# Reading a nanobody interface on xanthine phosphoribosyltransferase, one substitution at a time

The target is bacterial xanthine phosphoribosyltransferase, and the binder is a nanobody. Residues are numbered sequentially along each chain as shown.

Target sequence: MSKVKVRLEFHTISARLRELKLPEVDVVVGIARGGIVPASMVAHQLGVPLVLLHLNYRDDHNRPQRPQPQLLQPIPFDPTGKRVLLVDDVSVTGATLQAAQTYLKGATLTTLTLKGKADLVLFPEVHDCVDWPWRVE

Starting binder: QVQLQESGGGLVQAGGSLRLSCAASGSIDDFNAKGWYRQAPGKEREFVAAILWSGGTEYADSVKGRFTISRDNAKNTVYLQMNSLKPEDTAVYYCAVAKQYGSPPEYWGQGTQVTVSS

Predicted starting complex, target first:
């Protein structure tokens, strides 16, 4: 059985980021782990600080339940009154982005993903699995 | 194909309120930005308010604190609550949807007249 993957290179991703009309923000927040590289790239482009959110999906009894993302560490800044760009690599249902938003109350929030559902999507035309240039095989 | 229908426009005295509604006849779930624009006679169409996929909102400076955009996803409907109306708010108000933040609108409603008398 063949697997369908789309290869996207760093230079293609960077070029698409430069074409987007990005909001003015005070900080970029990346959702680890998938969001680390995209958030770093956009924080560099915008010249603003980067913060990472580490969310835990494990249940408390090791039973099959819906994961409930929880913040592993306190947010290292006060989000009140800040303009935040929240970044992940892929958002299928939006659940991870919505969970991360609960930890950013008081901020003016815009969401960005490379693929899937967000306020801004870098590759809205790409539906297949993507072979990201930063992935180690 | 998407059709957008505005309602709720009319004549109101300065200081009054109106609530505009925009009902979509087709699915607008694939549009990550939904909002309102307005056009006064002899002027270019200008942005008023938007609501994003995340629920985040944006407003033109001229309406901040007076207008509130909201939505009901189950009803495929977007609303604009307009309070403390001024004569300079007189315009045709258009509902619009765009693929995402910063993109030009792809579909427009026919517009609804709002007239604010002094």
């Amino acid at each position: 059985m063949s697997k369908v993957k789309v290869r996207l290179e760093f230079h293609t991703i960077s070029a698409r980021l430069r074409e987007l009309k990005l909001p003015e923000v005070d900080v970029v927040v990346g959702i680890a782990r998938g969001g680390i590289v995209p958030a770093s790239m956009v924080a560099h482009q915008l010249g603003v600080p980067l913060v990472l959110l580490h969310l835990n999906y494990r249940d408390d009894h090791n039973r099959p339940q819906r994961p409930q993302p929880q913040l592993l560490q306190p947010i290292p800044f006060d989000p009140t009154g800040k303009r935040v760009l929240l970044v992940d690599d892929v958002s299928v249902t939006g659940a991870t982005l919505q969970a991360a938003q609960t930890y950013l109350k008081g901020a003016t929030l815009t969401t960005l993903t490379l693929k899937g559902k967000a306020d801004l999507v870098l590759f809205p035309e790409v539906h297949d699995c993507v072979d990201w240039p930063w992935r180690v095989e | 194909q998407v059709q957008l229908q505005e309602s709720g426009g009319g004549l109101v005295q300065a200081g009054g309120s109106l609530r505009l509604s925009c009902a979509a006849s087709g699915s607008i779930d694939d549009f990550n930005a939904k909002g309102w624009y307005r056009q006064a006679p002899g002027k270019e169409r200008e942005f008023v308010a938007a609501i994003l996929w995340s629920g985040g909102t944006e407003y033109a400076d001229s309406v901040k604190g007076r207008f509130t955009i909201s939505r009901d996803n189950a009803k495929n409907t977007v609303y604009l609550q307009m309070n403390s109306l001024k004569p300079e708010d007189t315009a045709v108000y258009y509902c619009a949807v765009a693929k995402q933040y910063g993109s030009p609108p792809e579909y427009w409603g026919q517009g609804t007249q709002v007239t604010v008398s002094s």

The structures and the binding outcomes described here all come from computational prediction; none of them was measured at the bench.

## 1. p.Leu52Phe, p.Gly56Leu and p.Gln100Ser

What happens to predicted affinity for the target when p.Leu52Phe, p.Gly56Leu and p.Gln100Ser are introduced into the binder together? In the starting design, Leu52 in CDR2 lies against target Asp119, and Gly56, also in CDR2, only grazes target Leu109. Gln100 in CDR3 rests on target Leu120 and Val121, and its side chain hydrogen-bonds to the backbone of Val121.

Predicted affinity rises, and all three substitutions enter the baseline. Phe52 stays against Asp119, while Leu56 lightly touches Leu109, Thr110 and Asp119. Ser100 now hydrogen-bonds to the backbone of both Asp119 and Val121. Binder Asn32 also gains a hydrogen bond to the backbone of target Gly116. The added hydrophobic surface in CDR2 may help, but the step cannot say which substitution matters most.

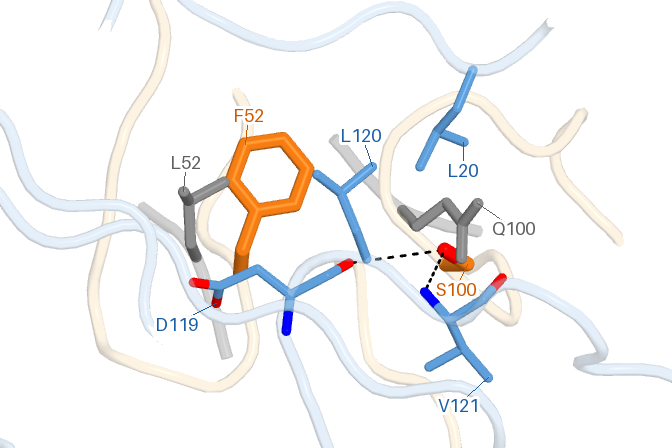
Binder substitutions p.Leu52Phe and p.Gln100Ser, with the old side chains in gray, the new ones in orange, and target Leu20, Asp119, Leu120 and Val121 in blue. Throughout, dashed lines are the polar contacts of just the one model drawn; the text goes by what most predictions agree on, which may be fewer bonds.

## 2. p.Phe52His and p.Ser100Tyr

Do p.Phe52His and p.Ser100Tyr make this a weaker predicted binder of the target? Phe52 sits against target Asp119, and Ser100 hydrogen-bonds to the backbone of Asp119 and Val121.

Yes, far weaker by prediction, so the baseline stays as it was. The model cannot settle on a reliable placement for this variant, which leaves no new contacts to interpret. One plausible problem is size: tyrosine is much bulkier than the serine it replaces. The histidine could equally be at fault.

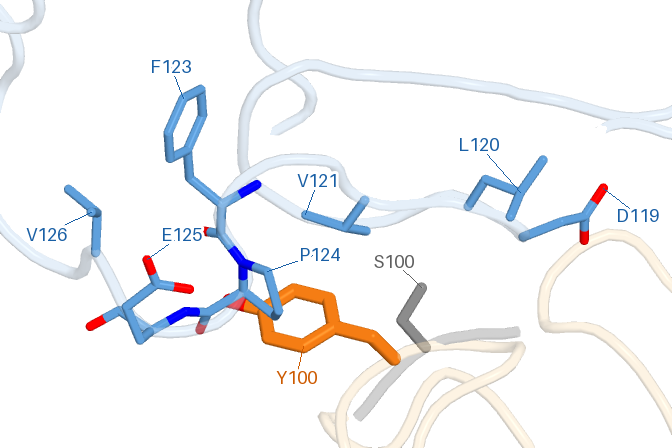
Binder substitution p.Ser100Tyr, laid onto the earlier design's pose, near target Asp119, Leu120, Val121, Phe123 and Pro124.

## 3. p.Leu56Glu

Rate p.Leu56Glu for predicted binding: helps, hurts, or neutral? Leu56 in CDR2 makes light contact with target Leu109, Thr110 and Asp119.

It hurts, and the predicted loss is large. The baseline keeps Leu56. No trustworthy arrangement of the complex emerges, so the reason has to come from chemistry: glutamate brings a negative charge close to the negatively charged Asp119, and the two probably repel.

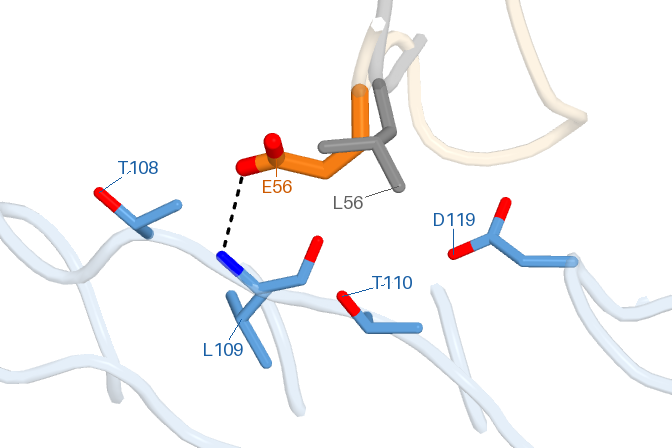
Binder substitution p.Leu56Glu, with target Thr108, Leu109, Thr110 and Asp119.

## 4. p.Asp30Tyr

What happens to predicted affinity when p.Asp30Tyr is introduced? Asp30 in CDR1 lies at the margin of the interface, with only a slight contact to target Lys117.

Predicted affinity holds about steady, and the substitution is not carried forward. Tyr30 does make fuller contact, resting on target Gly116 and Lys117. The gain in aromatic surface may be offset by the loss of a negative charge near the positively charged lysine.

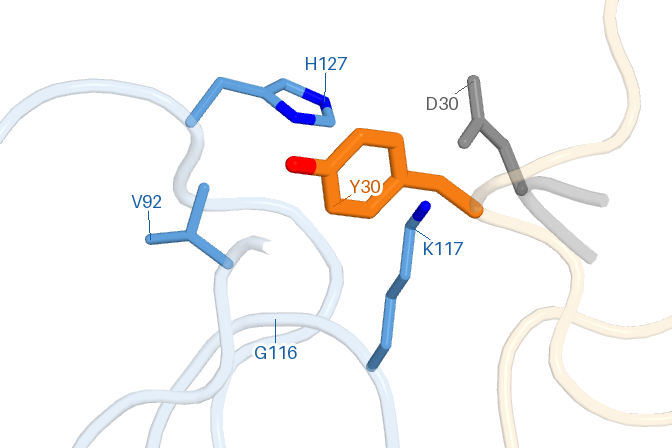
Binder substitution p.Asp30Tyr, with target Val92, Gly116, Lys117 and His127.

## 5. p.Ser54Lys and p.Tyr101Phe

Is the binder predicted to be weaker with p.Ser54Lys and p.Tyr101Phe? Ser54 in CDR2 hydrogen-bonds to target Asp119 through both its backbone and its side chain. Tyr101 in CDR3 shares a backbone-to-backbone hydrogen bond with Asp119 and lies against target Leu120.

Yes, much weaker in the prediction, and the baseline is unchanged. The predicted complex is too uncertain to show what the new residues touch. Lysine might be expected to suit a negatively charged neighbor, so charge attraction alone evidently does not rescue this pair. Which substitution does the damage remains open.

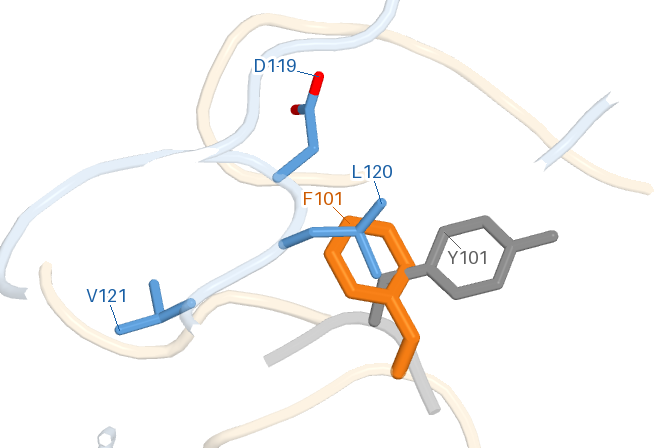
Binder substitution p.Tyr101Phe, laid onto the earlier design's pose, with target Asp119, Leu120 and Val121.

## 6. p.Trp53Asn

Rate p.Trp53Asn for predicted binding: helps, hurts, or neutral? Trp53 in CDR2 spreads across target Gly94, Leu97, Gln98, Thr111, Lys117 and Ala118, and its backbone hydrogen-bonds to Asp119.

It hurts badly, according to the prediction, and Trp53 stays in the baseline. The variant yields no dependable pose. Asparagine is far smaller and lacks an aromatic ring, so it probably cannot cover the broad patch that tryptophan does.

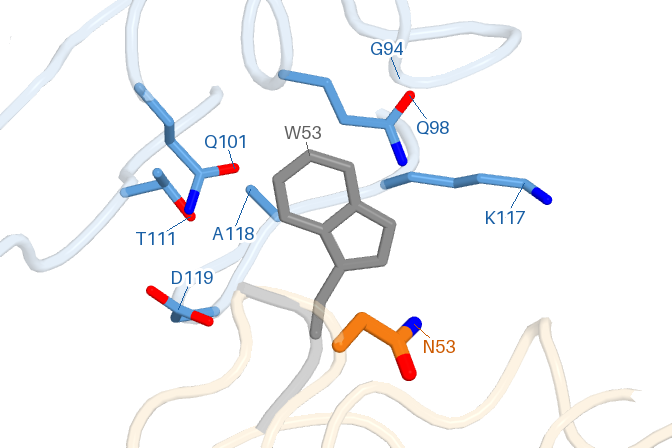
Binder substitution p.Trp53Asn, laid onto the earlier design's pose, among target Gly94, Gln98, Thr111, Lys117, Ala118 and Asp119.

## 7. p.Asn32Ile, p.Phe52Asp and p.Tyr101Val

What happens to predicted affinity when p.Asn32Ile, p.Phe52Asp and p.Tyr101Val arrive together? Asn32 in CDR1 hydrogen-bonds through its side chain to the backbone of target Gly116 and Ala118. Phe52 lies against Asp119, and Tyr101 pairs with Asp119 backbone to backbone while covering Leu120.

Predicted affinity falls steeply, and none of the three is kept. The model offers no firm picture of the new interface. Isoleucine's side chain cannot form the hydrogen bonds that asparagine's does, which may contribute, though the three effects cannot be separated.

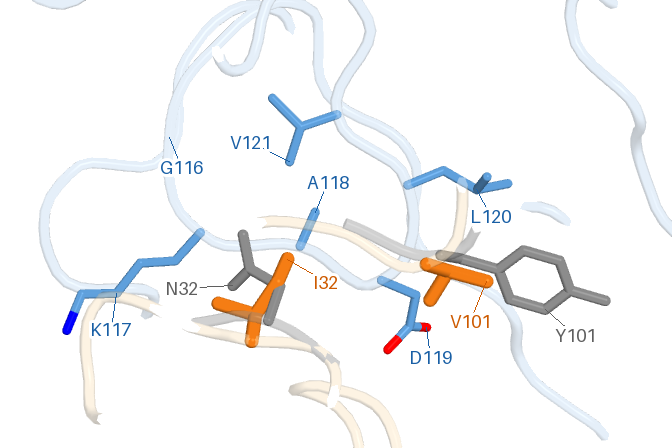
Binder substitutions p.Asn32Ile and p.Tyr101Val, laid onto the earlier design's pose, with target Gly116, Lys117, Ala118, Asp119, Leu120 and Val121.

## 8. p.Ser100Trp

Does p.Ser100Trp make this a weaker predicted binder? Ser100 is the small CDR3 residue whose side chain hydrogen-bonds to the backbone of target Asp119 and Val121.

Yes, and by a wide margin in the prediction, so serine remains in the baseline. The modelled complex is not reliable enough to give contacts for Trp100. Here the substitution stands alone, and the likely reason is bulk: a large aromatic side chain probably does not fit where serine does.

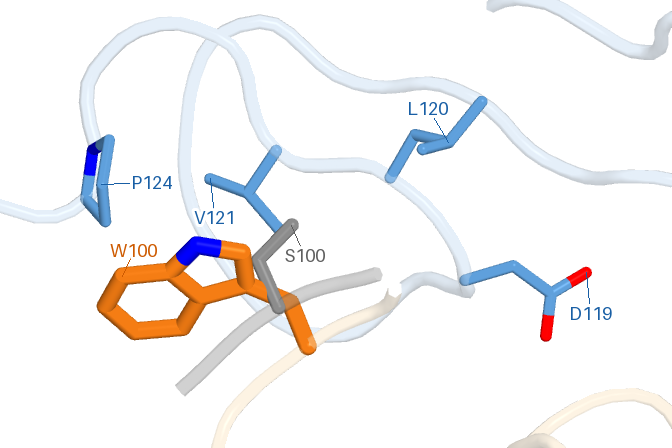
Binder substitution p.Ser100Trp, with target Asp119, Leu120, Val121 and Pro124.

## 9. p.Phe52Leu, p.Leu56Gln and p.Ser100Asn

Rate the trio p.Phe52Leu, p.Leu56Gln and p.Ser100Asn for predicted binding: helps, hurts, or neutral? Phe52 touches target Asp119, Leu56 grazes Leu109, Thr110 and Asp119, and Ser100 hydrogen-bonds to the backbone of Asp119 and Val121.

It hurts: predicted binding is worse, and the baseline stands. This time the interface can be read. Leu52 still meets Asp119, Gln56 shifts to target Thr108, and Asn100 covers Leu120 and Val121 but hydrogen-bonds only to the backbone of Val121. Elsewhere, Asn32 loses its hydrogen bond to Gly116, and binder Lys99 loses contact with target Pro124. Those losses may outweigh the new contacts.

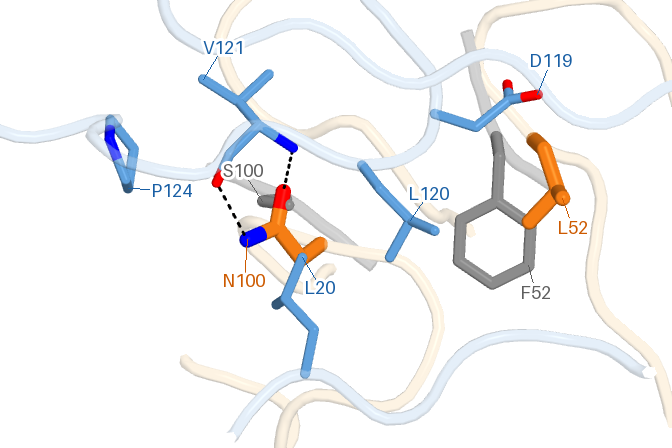
Binder substitutions p.Phe52Leu and p.Ser100Asn, with target Leu20, Asp119, Leu120, Val121 and Pro124.

## 10. p.Ser54Trp

What happens to predicted affinity when p.Ser54Trp is introduced? Ser54 holds target Asp119 with one hydrogen bond from its backbone and another from its side chain.

Predicted affinity drops sharply, and Ser54 is retained. No confident placement is available for the tryptophan. It is probably too large for a position where a small side chain sits close to Asp119.

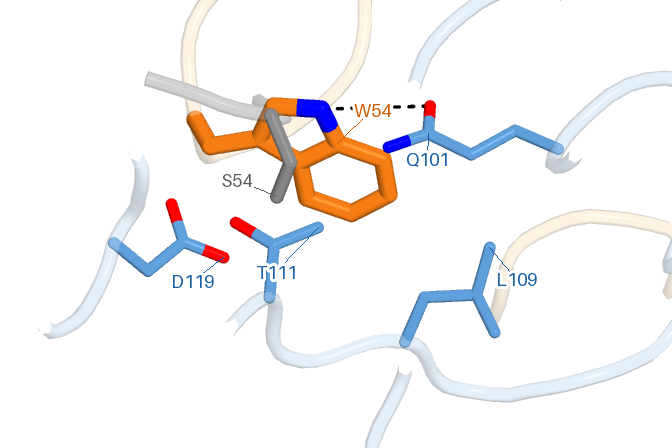
Binder substitution p.Ser54Trp, with target Gln101, Leu109, Thr111 and Asp119.

## 11. p.Asn32Trp, p.Leu56Asn and p.Ser100Val

Do p.Asn32Trp, p.Leu56Asn and p.Ser100Val weaken the predicted binder? Asn32 hydrogen-bonds to the backbone of target Gly116 and Ala118, Leu56 lightly touches Leu109, Thr110 and Asp119, and Ser100 hydrogen-bonds to the backbone of Asp119 and Val121.

Yes, far weaker in the prediction, and the baseline does not move. The new contacts cannot be read with any confidence. Valine's side chain cannot hydrogen-bond as serine's does, a possible part of the loss, but the other two substitutions may matter as much.

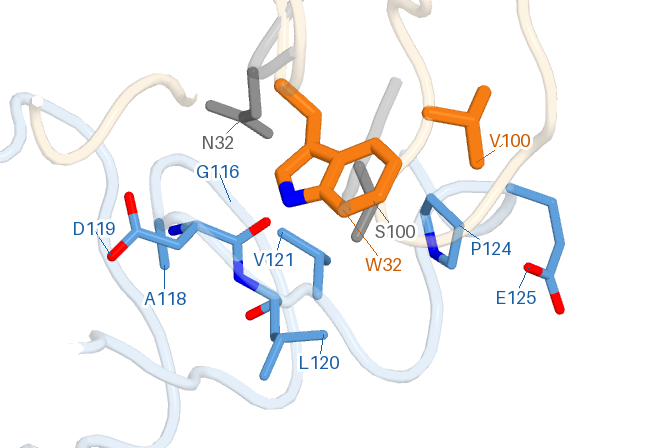
Binder substitutions p.Asn32Trp and p.Ser100Val, laid onto the earlier design's pose, with target Gly116, Ala118, Asp119, Leu120, Val121 and Pro124.

## 12. p.Ser54Asn, p.Ser100Val and p.Tyr101Phe

Rate p.Ser54Asn, p.Ser100Val and p.Tyr101Phe together for predicted binding: helps, hurts, or neutral? Ser54 and Ser100 both hydrogen-bond to Asp119, and Ser100 also to the backbone of Val121. Tyr101 adds its backbone pairing with Asp119 and its contact with Leu120.

They hurt, with a large predicted loss, and all three are dropped. The model gives no clear pose. Valine and phenylalanine both remove polar groups from CDR3, which may be costly, but the blame cannot be divided.

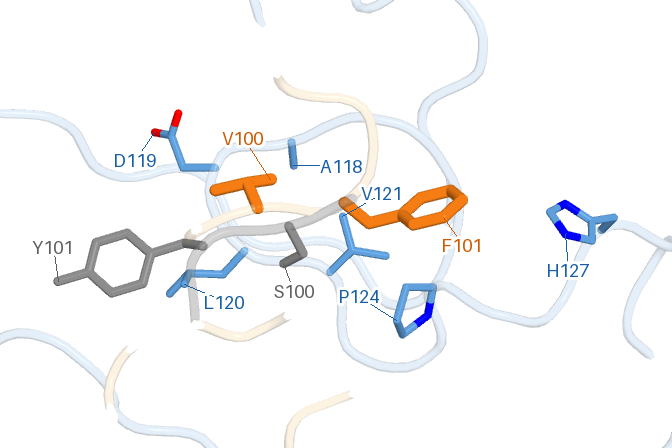
Binder substitutions p.Ser100Val and p.Tyr101Phe, with target Ala118, Asp119, Leu120, Val121 and Pro124.

## 13. p.Ser103Asn

What happens to predicted affinity when p.Ser103Asn is introduced? Ser103, late in CDR3, has only a glancing contact with target Pro124.

Predicted affinity is about the same, and the baseline keeps serine. Asn103 touches Pro124 just as lightly, while nearby Ser100 picks up contact with Leu120. A swap of one small polar residue for another at the edge probably changes little.

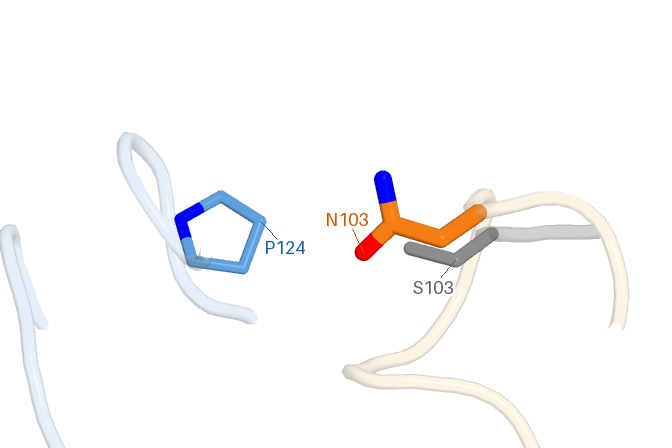
Binder substitution p.Ser103Asn, with target Pro124.

## 14. p.Phe52Tyr and p.Tyr101Asn

Do p.Phe52Tyr and p.Tyr101Asn make this a weaker predicted binder? Phe52 lies against target Asp119. Tyr101 shares a backbone-to-backbone hydrogen bond with Asp119 and rests on Leu120.

No, a stronger one by prediction, and both substitutions join the baseline. Tyr52 and Asn101 keep the contacts of the residues they replace. Around them, Leu56 settles more firmly against Asp119, and Ser100 reaches Pro124. Tyrosine keeps phenylalanine's ring and adds a polar group, which may suit a charged neighbor, but the gain belongs to the pair.

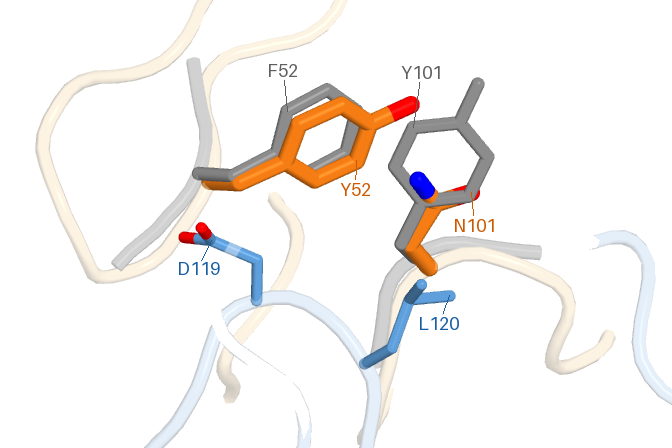
Binder substitutions p.Phe52Tyr and p.Tyr101Asn, with target Asp119 and Leu120.

## 15. p.Asn101Gln

Rate p.Asn101Gln for predicted binding: helps, hurts, or neutral? Asn101 pairs with Asp119 backbone to backbone and lies against Leu120.

It helps, and Gln101 enters the baseline. Gln101 makes the same listed contacts, and the design even loses a salt bridge between binder Asp30 and target Lys117. The contacts therefore do not explain the predicted gain. Glutamine is simply a longer side chain with the same amide group.

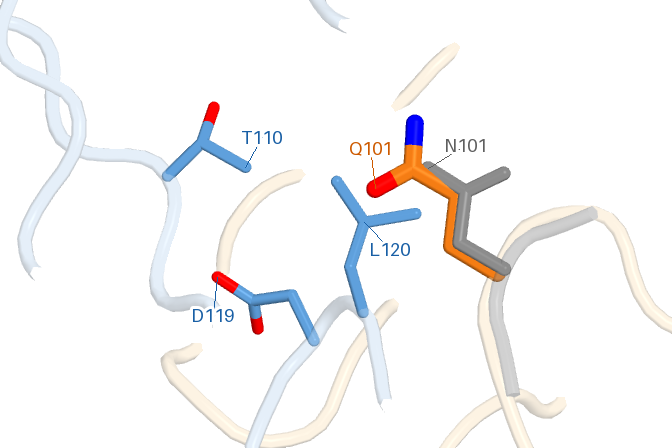
Binder substitution p.Asn101Gln, with target Thr110, Asp119 and Leu120.

## 16. p.Tyr52Leu, p.Leu56Arg and p.Ser100Asn

What happens to predicted affinity when p.Tyr52Leu, p.Leu56Arg and p.Ser100Asn are combined? Tyr52 sits against Asp119, Leu56 covers Thr110 and Asp119, and Ser100 touches Val121 and hydrogen-bonds to its backbone.

Predicted affinity falls a long way, and the baseline is unchanged. Leu52 still meets Asp119, Arg56 hydrogen-bonds to Thr110, and Asn100 keeps the bond to Val121 while also touching Leu120. However, the backbone pairing between Gln101 and Asp119 disappears, as does Asn32's hydrogen bond to Gly116. Losing these polar anchors may explain the drop, though not which substitution causes it.

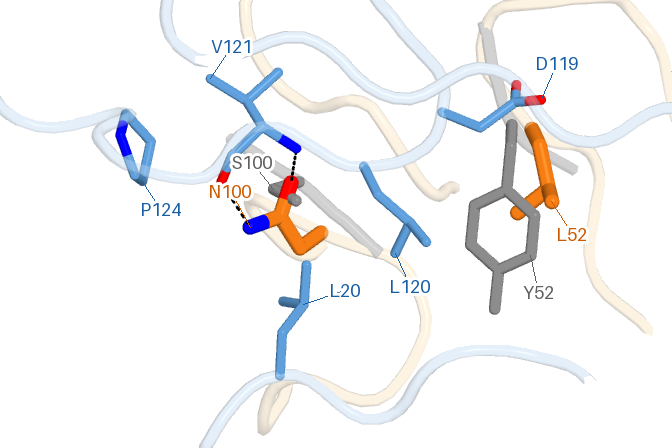
Binder substitutions p.Tyr52Leu and p.Ser100Asn, with target Leu20, Asp119, Leu120, Val121 and Pro124.

## The best design

The best design is the baseline left by p.Asn101Gln. It differs from the start by Tyr52, Leu56, Ser100 and Gln101, and it is predicted to bind far better.

Final binder: QVQLQESGGGLVQAGGSLRLSCAASGSIDDFNAKGWYRQAPGKEREFVAAIYWSGLTEYADSVKGRFTISRDNAKNTVYLQMNSLKPEDTAVYYCAVAKSQGSPPEYWGQGTQVTVSS

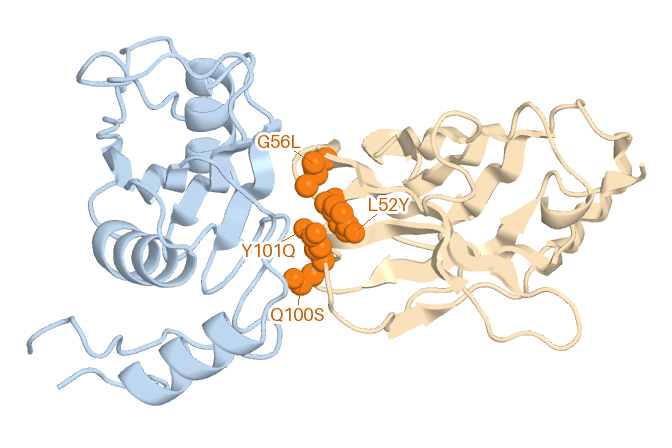
The whole final complex, with the target in pale blue, the binder in pale orange, and the side chains that differ from the start as orange spheres.

## What this target wants from a binder

The predictions favor a binder that gathers around target Asp119 and the neighboring stretch from Gly116 to Val121. Trp53 is the broad aromatic contact, and asparagine cannot stand in for it. Ser54 is best left small: tryptophan fails there alone, and lysine and asparagine fail in combinations.

At position 52, an aromatic residue, phenylalanine or tyrosine, appears in every improved design. Histidine, aspartate and a return to leucine appear only in losing combinations. Position 56 favors leucine. Glutamate is clearly poor there, while glutamine, asparagine and arginine are doubtful because they were never tried alone.

In CDR3, position 100 favors small, polar serine. Tryptophan is a clear mistake by prediction, and tyrosine, valine and asparagine have only losing combinations behind them. Position 101 favors an amide side chain, with glutamine predicted better than asparagine; phenylalanine and valine fared badly, always in company. Asn32 is worth keeping for its hydrogen bonds to the target backbone, although its replacements were never isolated.

Positions 30 and 103 look tolerant of the single substitutions tried, so they offer freedom more than gain. The broader lesson is to protect the polar anchors around Asp119, keep the aromatic surface in CDR2, and avoid bulk at positions 54 and 100.